A minibinder for a Methylobacterium LexA repressor DNA-binding domain-containing protein

An isoleucine sits in a short strand of the target, flanked by threonine and alanine, with a histidine just before them. That strand and the helices that follow it formed the site for a 63-residue minibinder. The target is a LexA repressor DNA-binding domain-containing protein from an unclassified Methylobacterium, and the sequence may represent just one domain. All structures and binding effects here were computed rather than measured, and may be mistaken.

Target sequence: MTDARAYGLTTRARELLAVLREWILVRGVTPTYAELAEEVGLNSKSGVHRLISQLEARGLVRRLPDKWQSITLVEPHTIALPEDVAFALRHAARAAGRTPEEHVAALVRHHCPAPSPF

Starting binder: MVIELDIFGPSEEQKEVLSELEEFLEEAEKNGKSLEEAEKILESFLNYLATNFPKDAVITVRN

In the starting model, the binder's first strand paired with the target around His77 and Ile79, while its second helix lay across the target's Val85, Leu89, Val104 and Leu107. Every change below was made in the binder, and each design was compared with the parent sequence, meaning the best one up to that point.

Design 1. L5H greatly reduced predicted binding. Leu5, in the binder's first strand, had made a backbone hydrogen bond with the target's His77, and with histidine there the binder could not be placed with confidence. Histidine offers the same backbone groups, so the cause probably lay in the side chain, perhaps the loss of a greasy group that supported the strand.

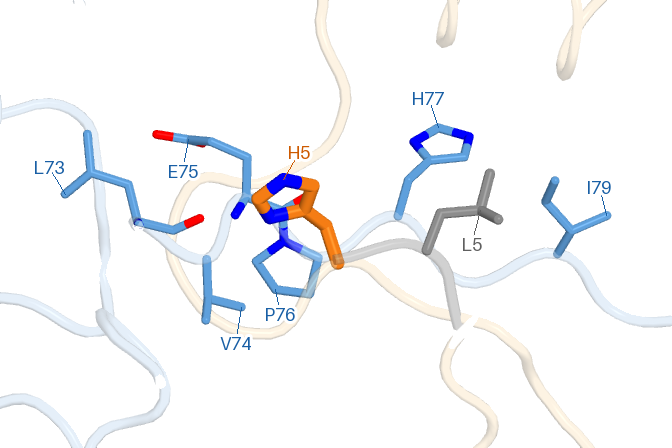
L5H, overlaid on the earlier pose near His77 and Ile79, with the old side chain gray, the new one orange and target residues blue. Throughout, dashed lines are the polar contacts of just the one model drawn; the text follows the consensus of the predictions, so the two can differ.

Design 2. L46H gave a poorer predicted binder. Leu46, on the second helix, had rested against the target's Val104 and Leu107, whereas the histidine version had no reliable docked position. A polar ring was probably a poor match for this aliphatic patch, which offers no side-chain hydrogen bonds to repay the cost of shedding water.

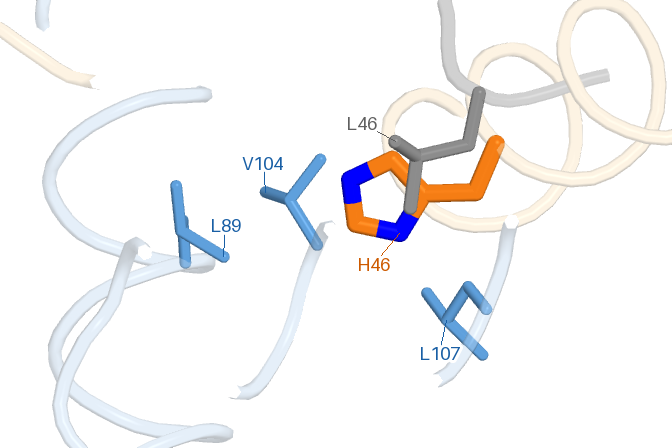
L46H beside the target's Leu89, Val104 and Leu107.

Design 3. M1G improved predicted binding and was carried forward. Met1 had made a backbone hydrogen bond with the target's Leu81 and nestled among Leu81, Ala86, Leu89, Arg90 and Pro100. Gly1 kept only a backbone hydrogen bond to Arg90, but the binder's Ile3 moved into much of the vacated space, touching Ala86 and Leu89 and switching its backbone partner from Ile79 to Leu81. The strand had slid by two residues, so the binder's Leu5 now paired with the target's Ile79, and its Ile7 with His77. Removing the methionine apparently allowed a more favorable strand register.

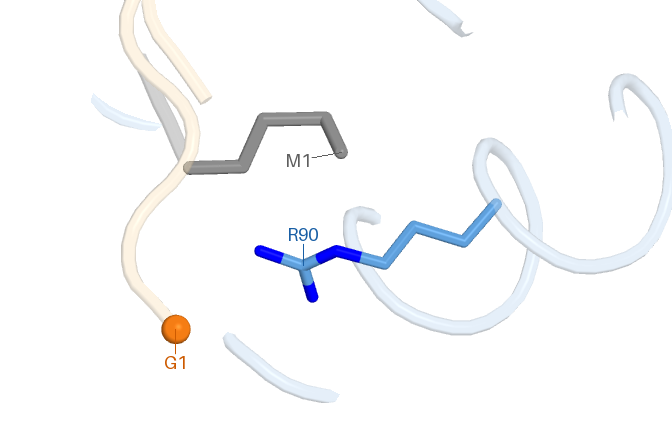
M1G near the target's Arg90, with the old binder overlaid on the new pose.

Design 4. With E39R, predicted binding was essentially unchanged, and the parent sequence stayed. Glu39, on the second helix, only grazed the target's Ala88 and His91 in the parent, and arginine grazed Ala88 alone. Such a peripheral position seemed able to take either charge.

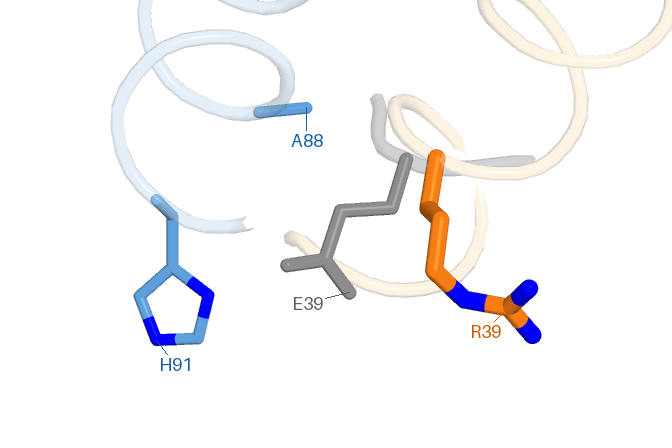
E39R next to the target's Ala88 and His91.

Design 5. E4I made no appreciable difference to predicted binding and was not kept. Both glutamate and isoleucine at this first-strand position lay against the target's Thr78 and Ala80. Neighboring side chains in a strand point opposite ways, and the face opposite Ile3 and Leu5 apparently gained little from added hydrophobicity.

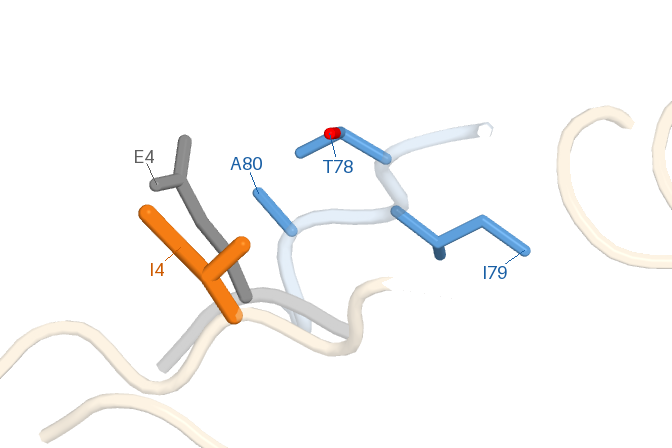
E4I alongside the target's Thr78, Ile79 and Ala80.

Design 6. L18T was predicted to destabilize the complex. Leu18, on the first helix, had touched the target's His77 and Ile79, and threonine still reached both, so the contacts alone did not explain the loss. Threonine is shorter, more polar and less suited to helices, and may have covered Ile79 less well.

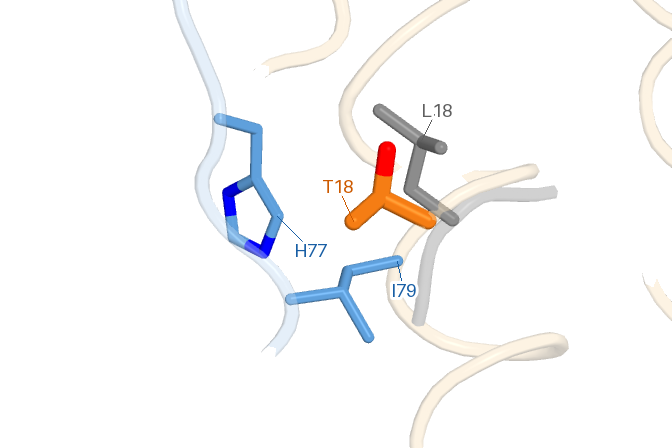
L18T by the target's His77 and Ile79, with the old binder overlaid on the new pose.

Design 7. Predicted binding was much weaker with L5G. In the shifted register, Leu5 had hydrogen bonded through its backbone to the target's Ile79 and leaned on Leu81. The glycine version yielded no trustworthy complex. Glycine removes the side chain and makes a strand more flexible. Together with L5H, this suggested that position 5 needed a hydrophobic side chain as well as a backbone to pair.

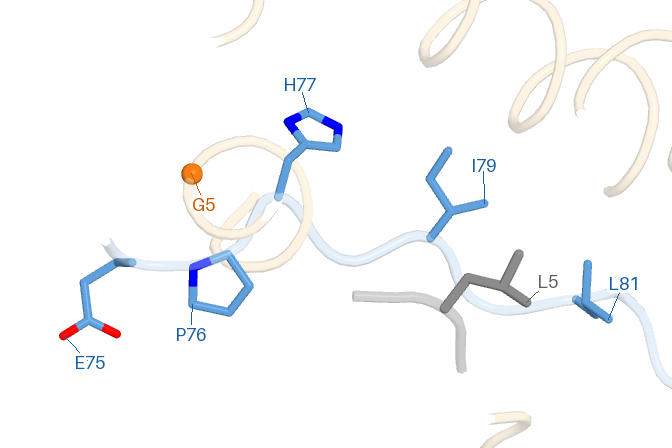
L5G, overlaid on the earlier pose near the target's His77, Ile79 and Leu81.

Design 8. G9N made a better predicted binder and became the parent sequence. Gly9, in the loop after the first strand, had only brushed the target's Arg62, Val74 and Glu75, and asparagine brushed just Arg62. No new contact accounted for the gain, though replacing glycine may have steadied the loop.

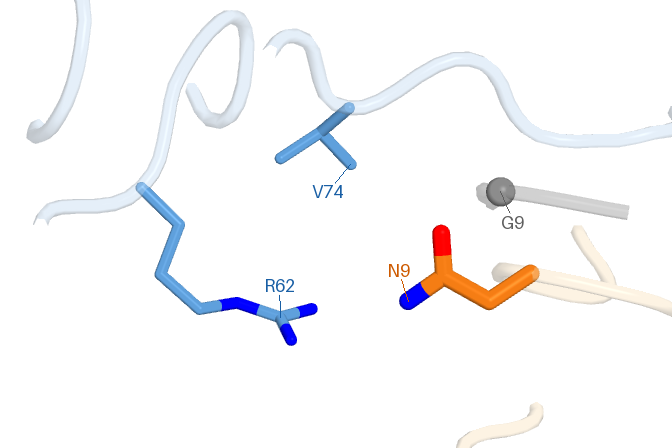
G9N near the target's Arg62 and Val74.

Design 9. I7V, F45Q and K55H together were predicted to destabilize the complex severely. In the first strand, Ile7 had paired with the target's His77 and touched Ile79. Phe45, on the second helix, had covered the target's Ile79 and Leu81, and the loop residue Lys55 had lain against its Arg109. The new design had no dependable binding arrangement. Swapping a phenyl ring for a polar amide over hydrophobic residues was a plausible cause, but none of these changes was tested alone.

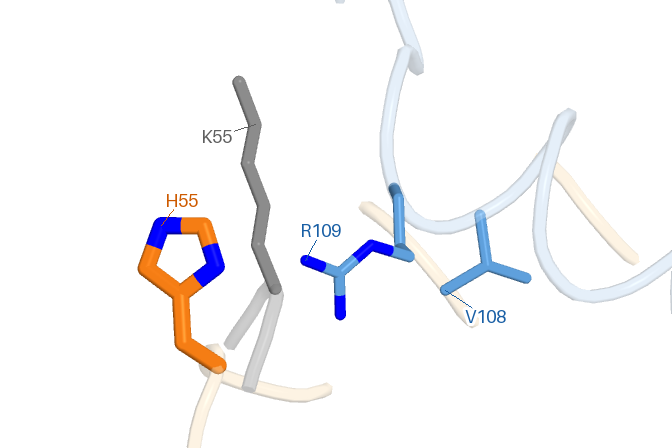
K55H, overlaid on the earlier pose beside the target's Val108 and Arg109.

Design 10. F8Y, L46M and N63Q jointly strengthened predicted binding, and all were carried forward. Phe8, just past the first strand, had touched the target's Val74 and Pro76, while tyrosine kept Pro76 and reached Leu17 and Leu60 instead of Val74. Met46 preserved leucine's contacts with the target's Val104 and Leu107. At the binder's C terminus, Gln63 retained the hydrogen bond to the target's Arg90, and its longer side chain also met Pro100. The binder's Leu5 lost touch with Leu81. Broader packing may have helped, but no single change could be credited.

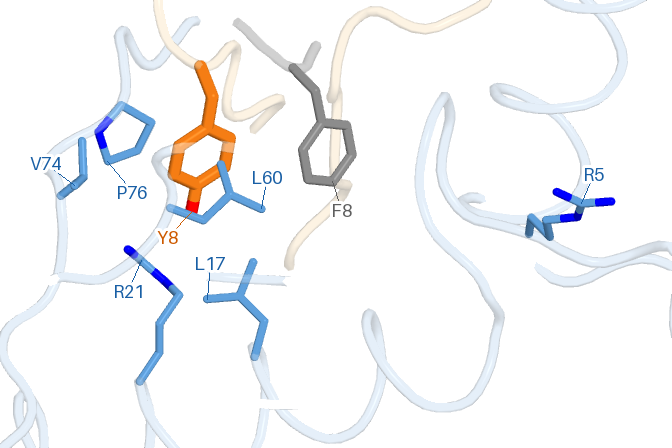
F8Y among the target's Leu17, Arg21, Leu60, Val74 and Pro76.

Design 11. I41K left predicted binding about the same and was not retained. Ile41, on the second helix, had rested on the target's Val85. Lysine kept that contact and added a salt bridge to the target's Asp84. However, the binder's Lys33 lost its own bridge to Asp84, its Glu29 came close to that like charge, and its Glu39 lost a hydrogen bond to His91. In effect, one salt bridge seemed to have been traded for another.

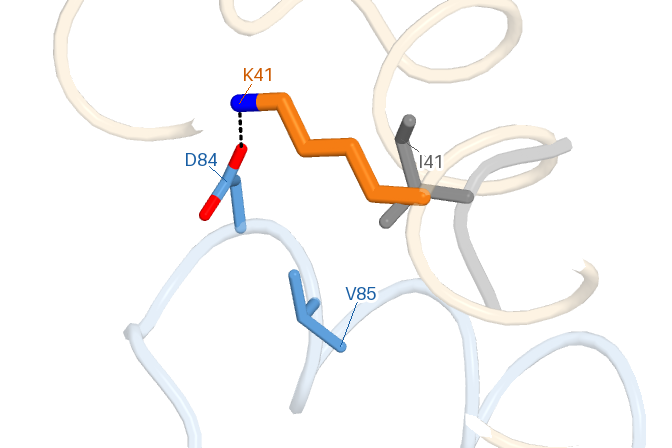
I41K beside the target's Asp84 and Val85.

Design 12. A38M produced a far poorer predicted binder. Ala38, on the second helix, had sat against the target's Asp84, and methionine touched Val85 as well. New contacts appeared elsewhere, including the binder's Leu25 with Val85 and Leu5 with Leu81. But the binder's Lys33 lost its packing and salt bridge with Asp84, and its Glu22 lost a hydrogen bond to the target's His77. The larger side chain probably crowded a close approach between helices and displaced these polar pairs.

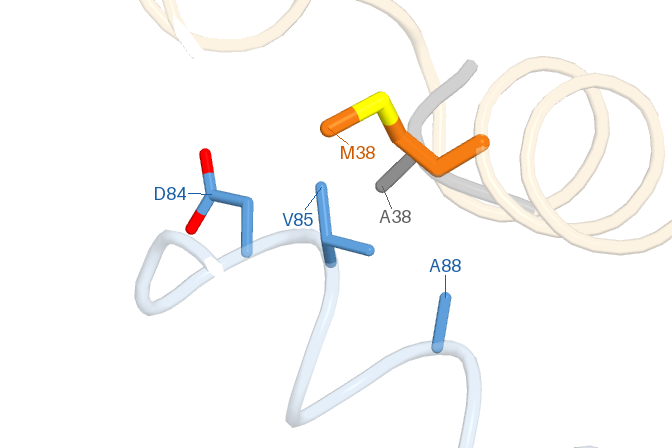
A38M against the target's Asp84, Val85 and Ala88.

Design 13. T60E was predicted to stabilize the complex, making this the new parent sequence. Thr60, in the binder's second strand, had made only glancing contact with the target's Leu17 and Glu101. Glutamate formed a salt bridge with the target's Arg21. The binder's Tyr8 also gained a hydrogen bond to that arginine, and its Val58 met the target's Arg58. The longer, acidic side chain likely helped by engaging a positive charge that threonine had left unused.

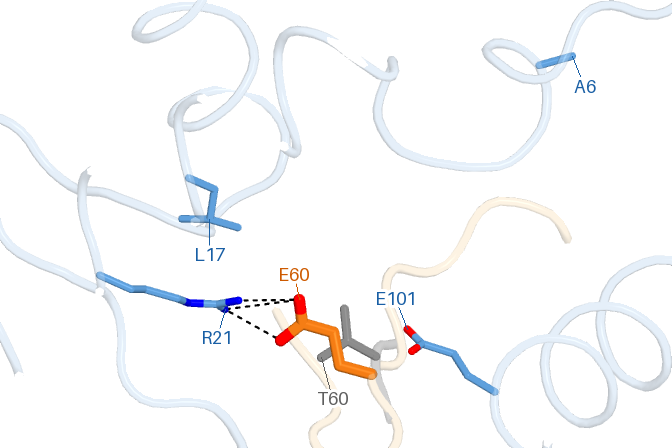
T60E near the target's Leu17, Arg21 and Glu101.

Design 14. M46Y weakened predicted binding. Like methionine, tyrosine lay against the target's Val104 and Leu107. Although some contacts were added, such as the binder's Ile59 with the target's Tyr7, its Thr51 lost a hydrogen bond to His111, and its Lys33 exchanged the Asp84 salt bridge for a backbone hydrogen bond. The bulky ring may have nudged the second helix out of place. As with histidine, a rigid ring bearing a polar group seemed to suit this patch less than a nonpolar chain did.

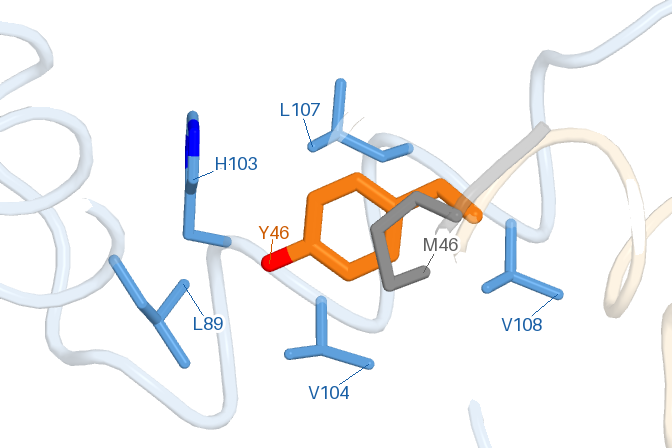
M46Y by the target's Leu89, Val104, Leu107 and Val108.

Design 15. Predicted binding held roughly steady with K55P, so the parent sequence stood. Lys55, in the loop after the second helix, had touched the target's Arg109 and hydrogen bonded to its backbone. Proline kept the contact without the bond, suggesting that the bond mattered little or that a stiffer loop made up for it.

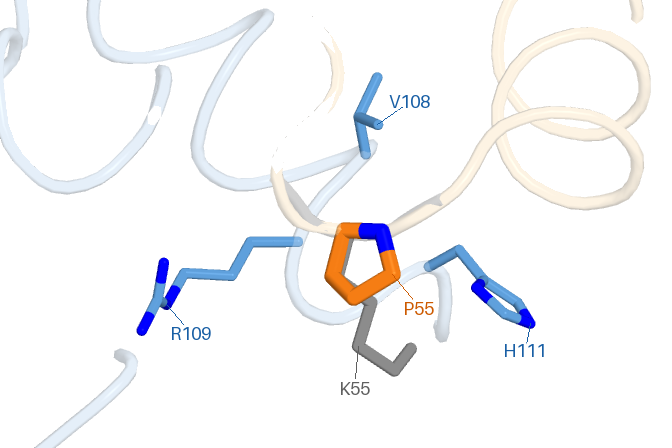
K55P near the target's Val108, Arg109 and His111.

Design 16. The combination of K33M, A38G and P54S reduced predicted binding. Methionine in the loop between the helices touched the target's Asp84 and Val85 but could not make lysine's salt bridge. Gly38 only skimmed Asp84, Val85 and Ala88, where alanine had sat firmly on Asp84. At loop position 54, proline and serine alike scarcely reached the target's Val108, and elsewhere the binder's Tyr48 gained contact with Ser116. The missing charge or a helix loosened by glycine could have been responsible, but the effects could not be separated.

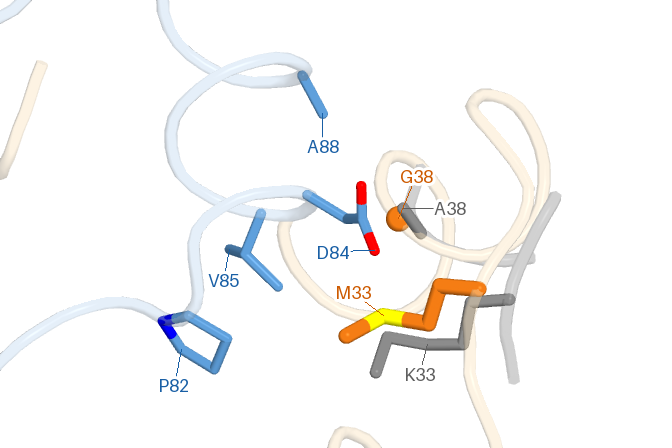
K33M and A38G around the target's Pro82, Asp84, Val85 and Ala88.

Design 17. N47A had no clear effect on predicted binding and was not adopted. Asn47, on the second helix, had lain against the target's His111, which alanine hardly reached. That contact appeared dispensable, perhaps because the binder's Ala50 and Thr51 also engaged His111.

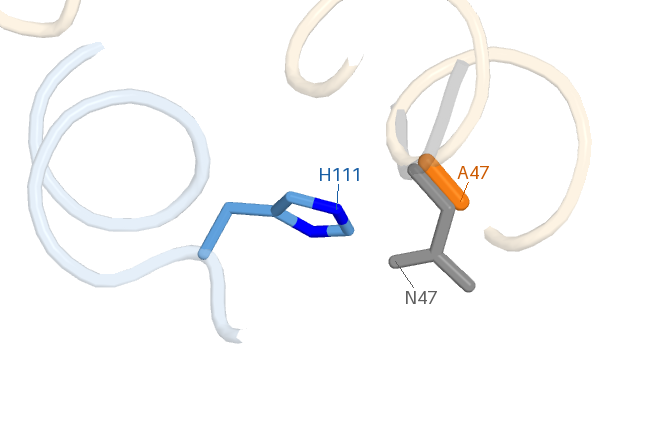
N47A beside the target's His111.

The best overall was design 13, which carried M1G, F8Y, G9N, L46M, T60E and N63Q. It was a far better predicted binder than the starting design, with a confidently modelled interface.

Final binder: GVIELDIYNPSEEQKEVLSELEEFLEEAEKNGKSLEEAEKILESFMNYLATNFPKDAVIEVRQ

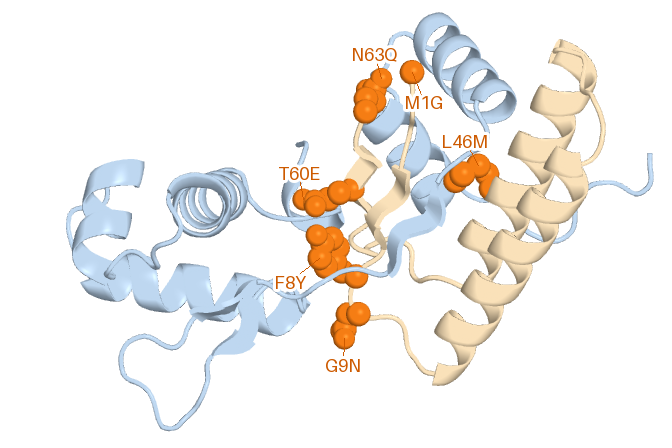
The final complex, with the target pale blue, the binder pale orange and side chains that differ from the start as orange spheres.

The predictions favored a binder strand in which Ile3, Leu5 and Ile7 paired with the target's Leu81, Ile79 and His77, a register reached with glycine at position 1. They also favored hydrophobic cover around that strand: the binder's Leu18 and Phe45 over the target's Ile79, and leucine or methionine at position 46 against Val104 and Leu107. The evidence for Ile7 and Phe45 rested on their contacts and one combined design.

At the edges, the models preferred an acidic side chain at binder position 60 for the target's Arg21, which Tyr8 also bound, and a small alanine at position 38. They were consistent with keeping a lysine within reach of the target's Asp84. Asparagine was favored over glycine at position 9 for unclear reasons, while positions 4, 39, 41, 47 and 55 each tolerated a substitution without gain. The predictions argued against histidine or glycine at position 5, threonine at 18, bulk at 38 and polar rings at 46.